Designing a minibinder for a Verrucomicrobiae plasmid stabilization protein

The target is a plasmid stabilization protein from Verrucomicrobiae, possibly a single domain of it. Its binding site spans a helical surface and the strands alongside it.

Target sequence: MTYEFHPAAEQEYADAAHWYEDQVEGLGGRFAAAIGQAVMSILKEPGRFQHLGDGLRVFRLNRWPYKLYYGYDQGGSHIRIVCVMHQKRQPEYWMERLRR

Starting binder, 93 residues: DSEKAQRLYQKMFKIAFELQELLEELEEAKNPSSKSKPSKRSISEILKDIRKVVKELEEAIEEYVKEDPDAEKKIQMAKFQVRIGKKAIRKAQ

The predicted pose of the binder on its target:
């Protein structure tokens, strides 16, 4: 099983981690670890999390106000993280990423 | 080569996740919480591993960058982890 981040999702992940670290020393590292654990959970069971249609799925972090949107074709071998999104945002701004 | 670049990307991110876990362990050791299980290792032992893994991550980033001309957009979290790891090492001196 392989994976990648869409470049914009990579930027969102990095920006959020930097922001948290600027608020409280060590907090950015905790956020980054939580995202990493979420990615590992997705890689272990990519078909387990809520399906939104057309291979798009969402992983919700319980202790952080963030979601991971990812693409996974059923039975496939590749995961693409398309958005690292704060819970209060709307998905319209990243939907074009699904078109590659 | 696309397949080599993908293997190096996966290697880099695996090492970055190892560093993320070590940094989380360090923070728990420095600031134990009643809601978290305490670290079994000393701060000194954790920092020793952080030094090793920061060096490994820097090397993995360099290898990946050589193989992917678009790497700058894909290494920002790994670079963040290197920066945080180095900061933790400096504060222990």
């Amino acid at each position: 099983m392989t994976y990648e981040f869409h470049p914009a999702a990579e930027q969102e992940y990095a920006d959020a981690a930097h922001w948290y670290e600027d608020q409280v020393e060590g907090l950015g590292g905790r956020f980054a670890a939580a995202i990493g654990q979420a990615v590992m959970s997705i890689l272990k069971e990519p078909g387990r999390f809520q399906h939104l249609g057309d291979g798009l799925r969402v992983f919700r972090l319980n202790r952080w106000p963030y979601k991971l949107y990812y693409g996974y074709d059923q039975g496939g071998s590749h995961i693409r993280i398309v958005c690292v999104m704060h819970q209060k945002r709307q998905p319209e701004y990243w939907m074009e990423r699904l078109r590659r | 080569d696309s397949e080599k670049a993908q293997r190096l990307y996966q290697k880099m991110f695996k090492i970055a996740f190892e560093l993320q876990e070590l940094l989380e362990e360090l923070e728990e050791a420095k600031n134990p919480s009643s809601k978290s299980k305490p670290s079994k290792r000393s701060i000194s032992e954790i920092l020793k591993d952080i030094r090793k893994v920061v060096k490994e991550l820097e090397e993995a980033i360099e290898e990946y960058v050589k193989e992917d001309p678009d790497a700058e957009k894909k290494i920002q979290m790994a670079k963040f982890q290197v920066r945080i790891g180095k900061k933790a090492i400096r504060k222990a001196q």

Binder helix 1 lies against the target's strand residues Thr2 to Phe5 and a helical patch around Ala33, Gly36 and Met40. Binder helix 3 follows the target from Pro7 to Glu25.

All structures and binding outcomes here are computed predictions, not laboratory measurements. Each mutant is built on the current lead, the best design so far, and its replacements carry forward only if it beats that lead.

1. What does Gln76→Pro do in binder helix 3, where the glutamine hydrogen-bonds to target Gln11 and, through its backbone, to Glu10? Prediction: The mutant is superior by the score and becomes the current lead. Proline gives up both bonds and rests against Glu10. The contacts do not explain the gain, though a stiffer backbone may help.

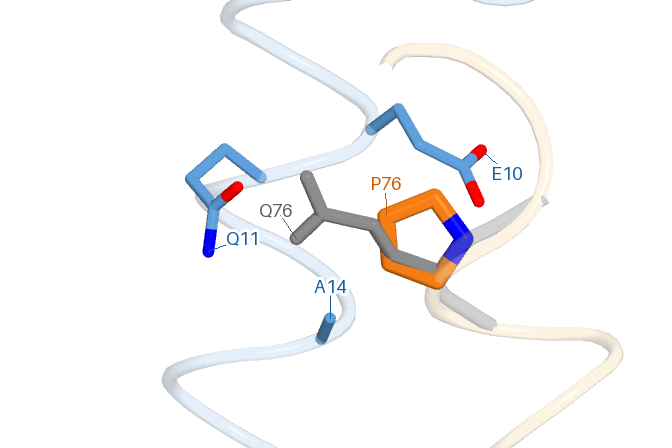
Gln76→Pro, with the old side chain in gray, the new one in orange, and target Glu10, Gln11 and Ala14 in blue. The close-ups each come from a single predicted structure, whose polar contacts are dashed; only those that persist from model to model count as bonds in the text.

2. Binder Tyr9, in helix 1, lies against target Glu4 and hydrogen-bonds to the backbone of Phe5. How does Tyr9→Lys fare? Prediction: It is far inferior by the score. The binder can no longer be placed reliably, perhaps because a flexible, charged chain cannot stand in for a broad ring against the strand.

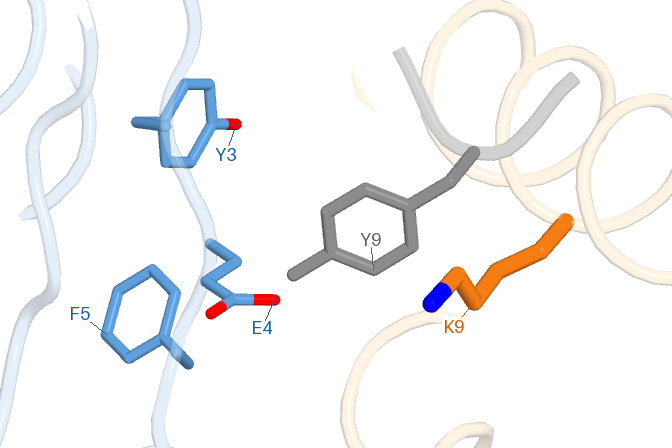
Tyr9→Lys beside target Tyr3, Glu4 and Phe5.

3. What happens with Met77→Leu and Lys87→His in helix 3? The methionine nestles among target Glu10, Tyr13, Ala14 and Ala17, and the lysine forms a salt bridge with Glu21. Prediction: By the score, this pair is far inferior, and no dependable binding arrangement emerges. Branched leucine may fit poorly, or mostly neutral histidine may forfeit the salt bridge.

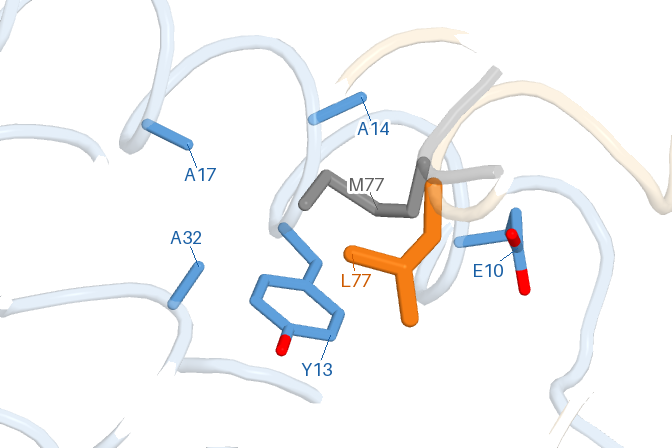
Met77→Leu among target Glu10, Tyr13, Ala14, Ala17 and Ala32.

4. Binder Phe80 sits against target Ala17, His18, Glu21 and Gly28, while its neighbor Gln81 only grazes target Ala32. What follows from Phe80→Tyr with Gln81→Met? Prediction: The mutant is far inferior by the score, and its position on the target is uncertain. There may be no room for tyrosine's hydroxyl, although the methionine could also be responsible.

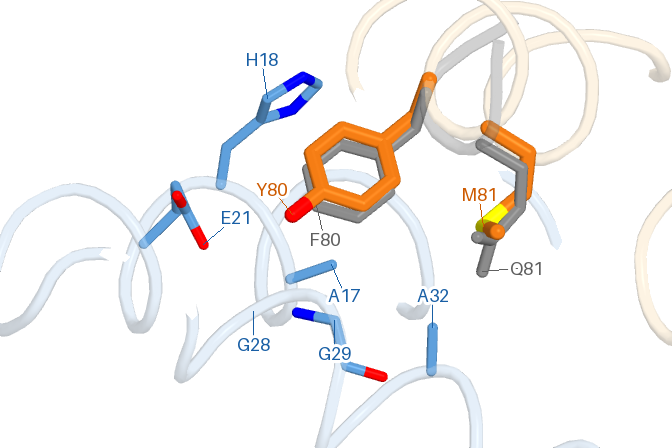
Phe80→Tyr and Gln81→Met near target Ala17, His18, Glu21, Gly28 and Ala32.

5. How do Gln6→Met and Lys87→Arg compare with the current lead? In helix 1, the glutamine hardly reaches target Thr2 and His78, while in helix 3 the lysine pairs with Glu21. Prediction: Superior by the score, this mutant takes over as the current lead. Met6 settles against target His78, and Arg87 forms salt bridges with both Glu21 and Glu25. Binder Phe13 also gains contact with target Val39. Added nonpolar contact and arginine's broad charged group are both plausible contributors.

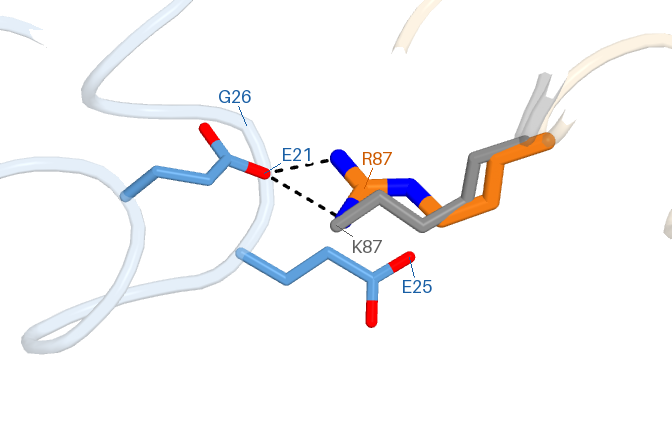
Lys87→Arg beside target Glu21, Glu25 and Gly26.

6. Binder Gln20, in helix 1, touches target Ala33 and hydrogen-bonds to Tyr13 and the Ala32 backbone. Binder Arg87 bridges target Glu21 and Glu25. What comes of Gln20→Ala with Arg87→Lys? Prediction: The result is about level by the score, so neither is kept. Ala20 fits against target Ala32 and Ala33, while Lys87 scarcely reaches the glutamates. The lost polar contacts may be dispensable, or the two replacements may offset each other.

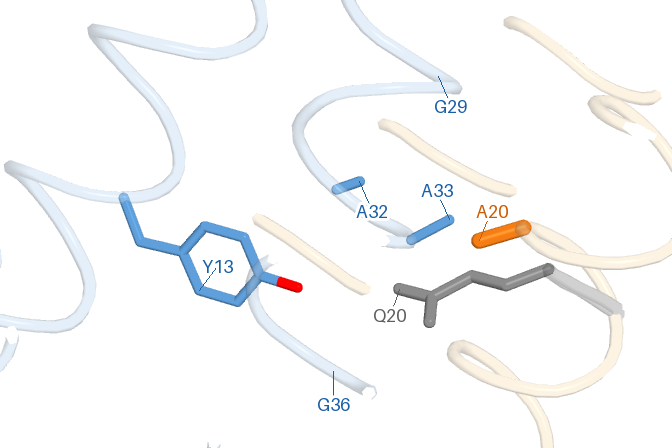
Gln20→Ala near target Tyr13, Ala32 and Ala33.

7. What is the effect of Lys74→Glu with Arg87→Phe? In helix 3, the lysine just brushes target Glu10, and the arginine pairs with Glu21 and Glu25. Prediction: The score puts this mutant as far inferior, and the modelled complex is unreliable. Both replacements remove positive charge near target glutamates, which probably spoils the charge match, but their shares cannot be separated.

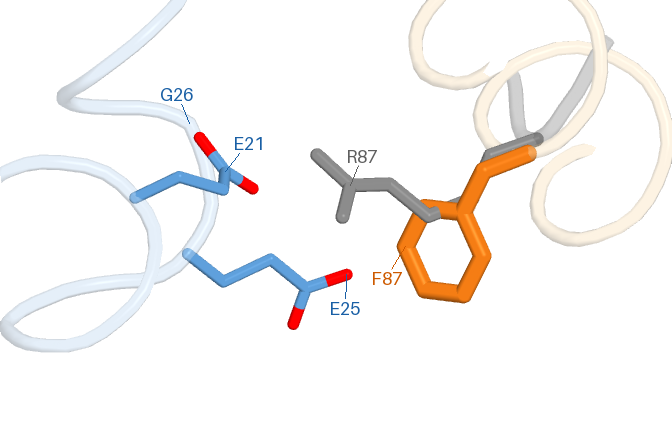
Arg87→Phe beside target Glu21, Glu25 and Gly26.

8. In the current lead, Tyr9 contacts target Tyr3 and Glu4 and bonds to the Phe5 backbone. What does Tyr9→Met do? Prediction: This single replacement is far inferior by the score. Methionine keeps only the Tyr3 contact, and binder Met6 loses target His78. Together with the lysine result, this suggests that the site prefers tyrosine's ring to a flexible chain, charged or not.

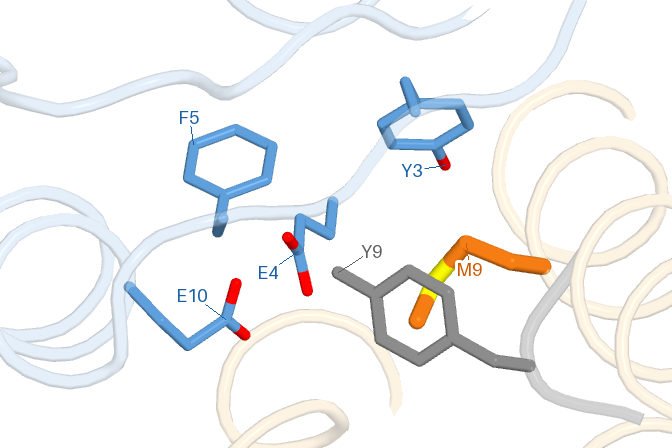
Tyr9→Met with target Tyr3, Glu4, Phe5 and Glu10.

9. What if Gln20→Ala comes with Glu28→Asp? In helix 1, the glutamine contacts target Tyr13, Ala32 and Ala33, whereas the glutamate has no lasting partner on the target. Prediction: The pair is superior by the score, and both join the current lead. Ala20 lies against target Ala32 and Ala33, and Asp28 forms a salt bridge with Arg30. Binder Phe13 gains target Phe5 and Gly36, while binder Tyr9 trades its Glu4 and Phe5 contacts for a hydrogen bond to Glu10. A closer fit and the new charge pair may both help, but neither replacement is tested alone.

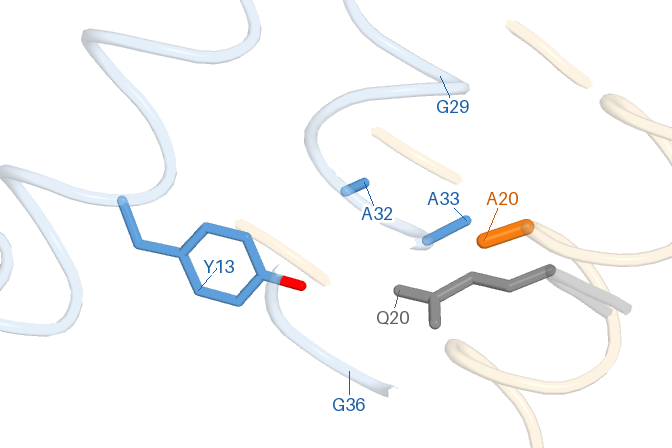
Gln20→Ala with target Tyr13, Ala32, Ala33 and Gly36.

10. Binder Glu24 forms a salt bridge with target Arg30, and binder Phe80 covers target Ala17, His18, Glu21 and Gly28. Where do Glu24→Leu and Phe80→Leu leave the design? Prediction: They leave it far inferior by the score. Leu24 touches target Ala33 instead of Arg30, and Leu80 reaches only Ala17 and His18. The cost could come from the missing charge pair, the smaller side chain at 80, or both.

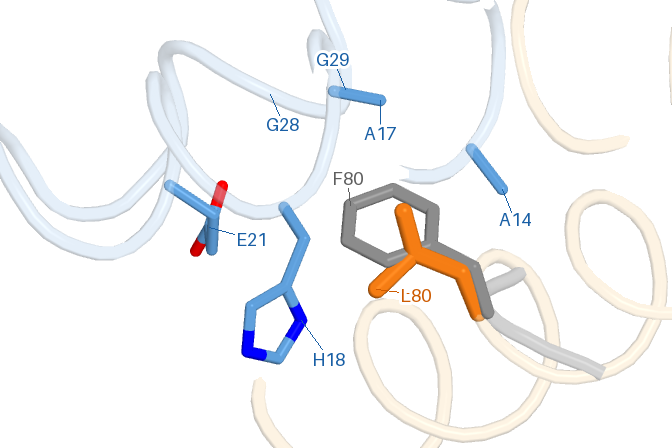
Phe80→Leu near target Ala17, His18, Glu21 and Gly28.

11. How does helix 1 respond to Ala20→Asp with Glu27→Arg? The alanine rests on target Ala32 and Ala33, and the glutamate makes glancing contact with Arg30. Prediction: By the score, the mutant is far inferior. Asp20 keeps both alanine contacts, placing a charge on a nonpolar patch. Arg27 comes up against the similarly charged target Arg30, which loses its salt bridge to binder Glu24. Either mismatch could hurt.

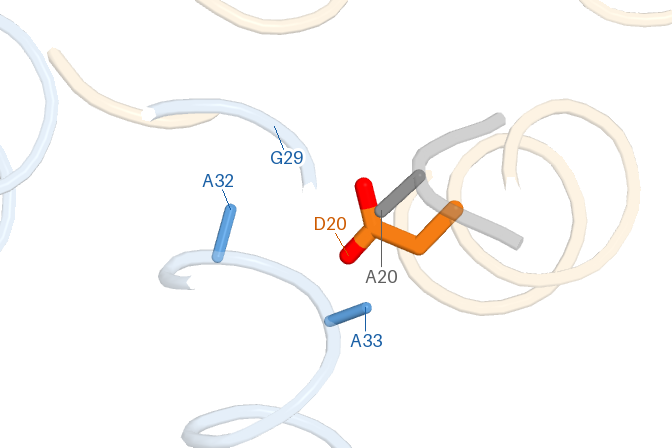
Ala20→Asp beside target Gly29, Ala32 and Ala33.

12. What does Glu27→Arg do alone, given that the glutamate only skims target Arg30? Prediction: It is inferior by the score. Arg27 again crowds Arg30, and binder Asp28 loses its salt bridge, which points to charge repulsion. The drop is smaller than in the previous mutant, suggesting that Asp20 carries a cost of its own there.

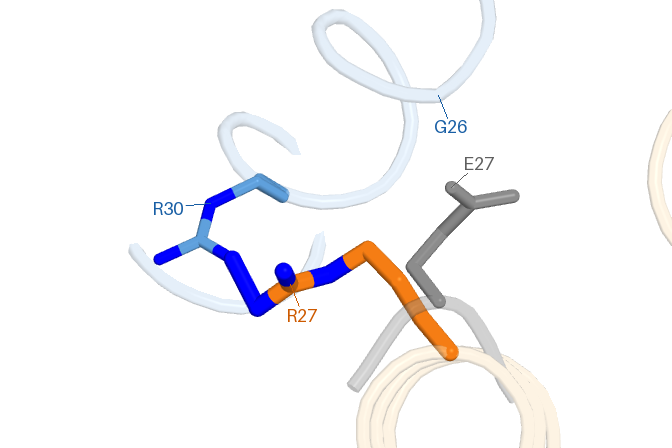
Glu27→Arg near target Gly26 and Arg30.

13. Binder Phe17, in helix 1, spans target Gly36, Gln37 and Met40, while binder Met77 lies among target Tyr13, Ala14, Ala17 and Ala32. What results from Phe17→Pro with Met77→Asn? Prediction: This combination is far inferior by the score. Pro17 touches only Gly36, and Asn77 hydrogen-bonds to Tyr13 but loses all three alanines. Reduced nonpolar contact is a likely cause, and proline may also distort helix 1.

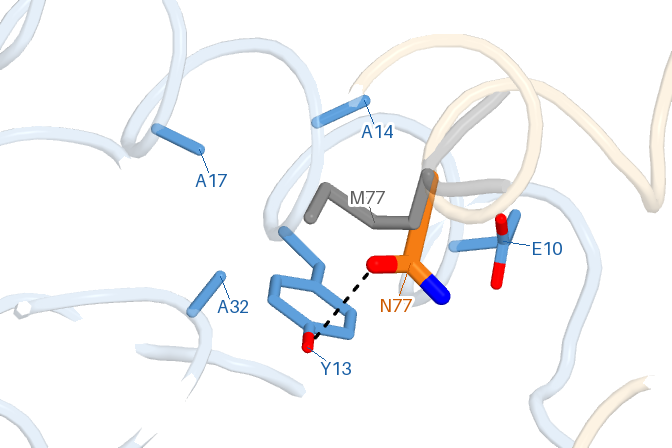
Met77→Asn among target Glu10, Tyr13, Ala14, Ala17 and Ala32.

14. What about Met6→Glu with Phe17→Met? The methionine contacts target Thr2 and His78, and the phenylalanine covers Gly36, Gln37 and Met40. Prediction: Against the current lead, the mutant is far inferior by the score. Glu6 hydrogen-bonds to Thr2 but leaves His78, and Met17 retains only Gly36. Both positions cover less of the target, so either could account for the loss.

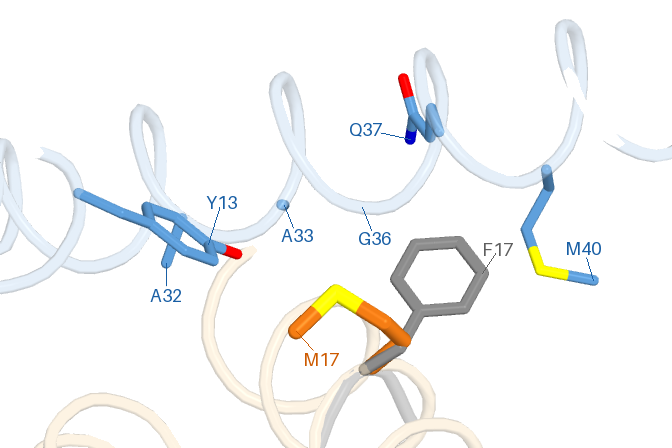
Phe17→Met near target Gly36, Gln37 and Met40.

15. Binder Lys74 lies at the fringe of target Glu4, Phe5 and Glu10, and binder Phe80 meets target Ala17, His18, Glu21 and Gly28. How do Lys74→Arg and Phe80→Leu fare together? Prediction: They are far inferior by the score. Arg74 gains a salt bridge with Glu4, but Leu80 again misses Glu21 and Gly28. Two poor results with different partners cast suspicion on the leucine without isolating it.

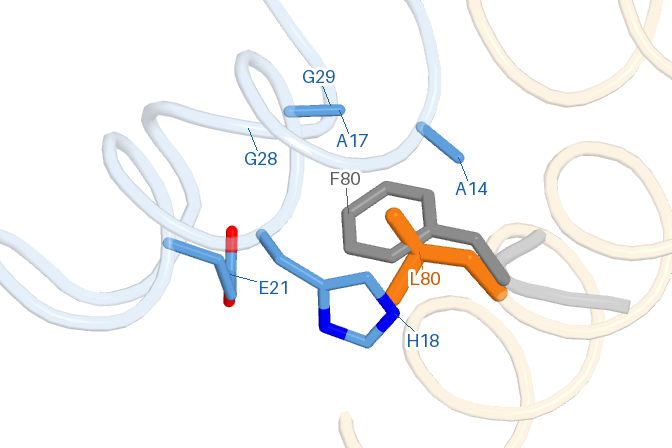
Phe80→Leu with target Ala14, Ala17, His18, Glu21 and Gly28.

16. What changes with Pro76→Lys and Phe80→Ile? The proline leans on target Glu10, and the phenylalanine on Ala17, His18, Glu21 and Gly28. Prediction: The mutant is far inferior by the score, and the current lead stands. Lys76 hydrogen-bonds to target Glu10 and Gln11, much as the original glutamine does, while Ile80 makes only faint contact with Ala14 and Ala17. Losing the proline and losing the aromatic ring may both matter.

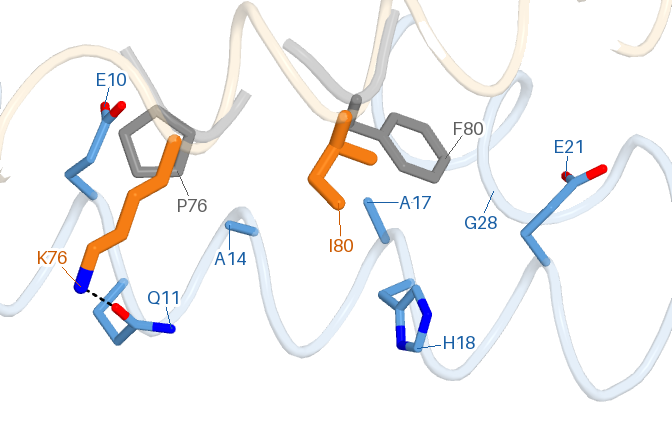
Phe80→Ile and Pro76→Lys near target Glu10, Gln11, Ala14, Ala17, His18 and Glu21.

The best design overall is mutant 9, which carries Gln6→Met, Gln20→Ala, Glu28→Asp, Gln76→Pro and Lys87→Arg. It is far superior to the starting binder by the score, and its interface is predicted with confidence.

Final sequence: DSEKAMRLYQKMFKIAFELAELLEELEDAKNPSSKSKPSKRSISEILKDIRKVVKELEEAIEEYVKEDPDAEKKIPMAKFQVRIGKRAIRKAQ

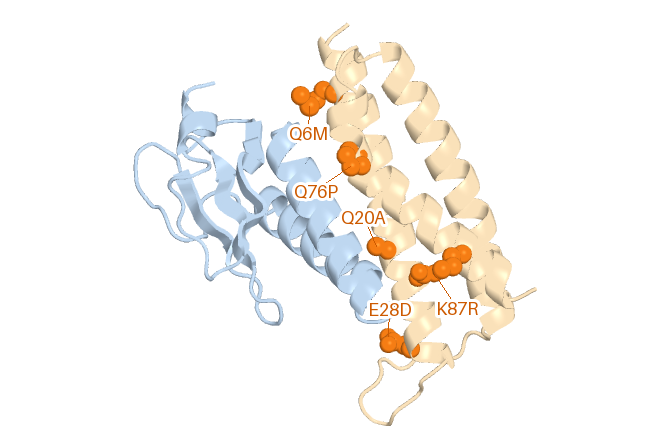
The whole final complex, with the target in pale blue, the binder in pale orange, and side chains that differ from the start as orange spheres.

On binder helix 1, the predictions favor large side chains along the target's strands and the adjoining helical patch. The evidence is clearest for Tyr9, beside target Tyr3 and Glu10. Binder Met6 reaches target Thr2 and His78, binder Gln10 bonds to the Tyr3 backbone, and binder Phe13 and Phe17 cover the surface around target Gly36 and Met40. Farther along, the favored design puts a small alanine at 20 against target Ala32 and Ala33, and acidic residues at 24 and 28 against Arg30.

On helix 3, the predictions favor proline at 76, methionine at 77 among the target's alanines, phenylalanine at 80 reaching from target Ala17 to Gly28, and positive charges at 87 and 91 facing the target's Glu21 and Glu25 patch. They argue against a flexible chain at 9 and a positive charge at 27. Less certainly, because these replacements come in pairs, they also discourage a charge at 20, swapping out Phe17, Met77 or Phe80, and removing the positive charge at 87.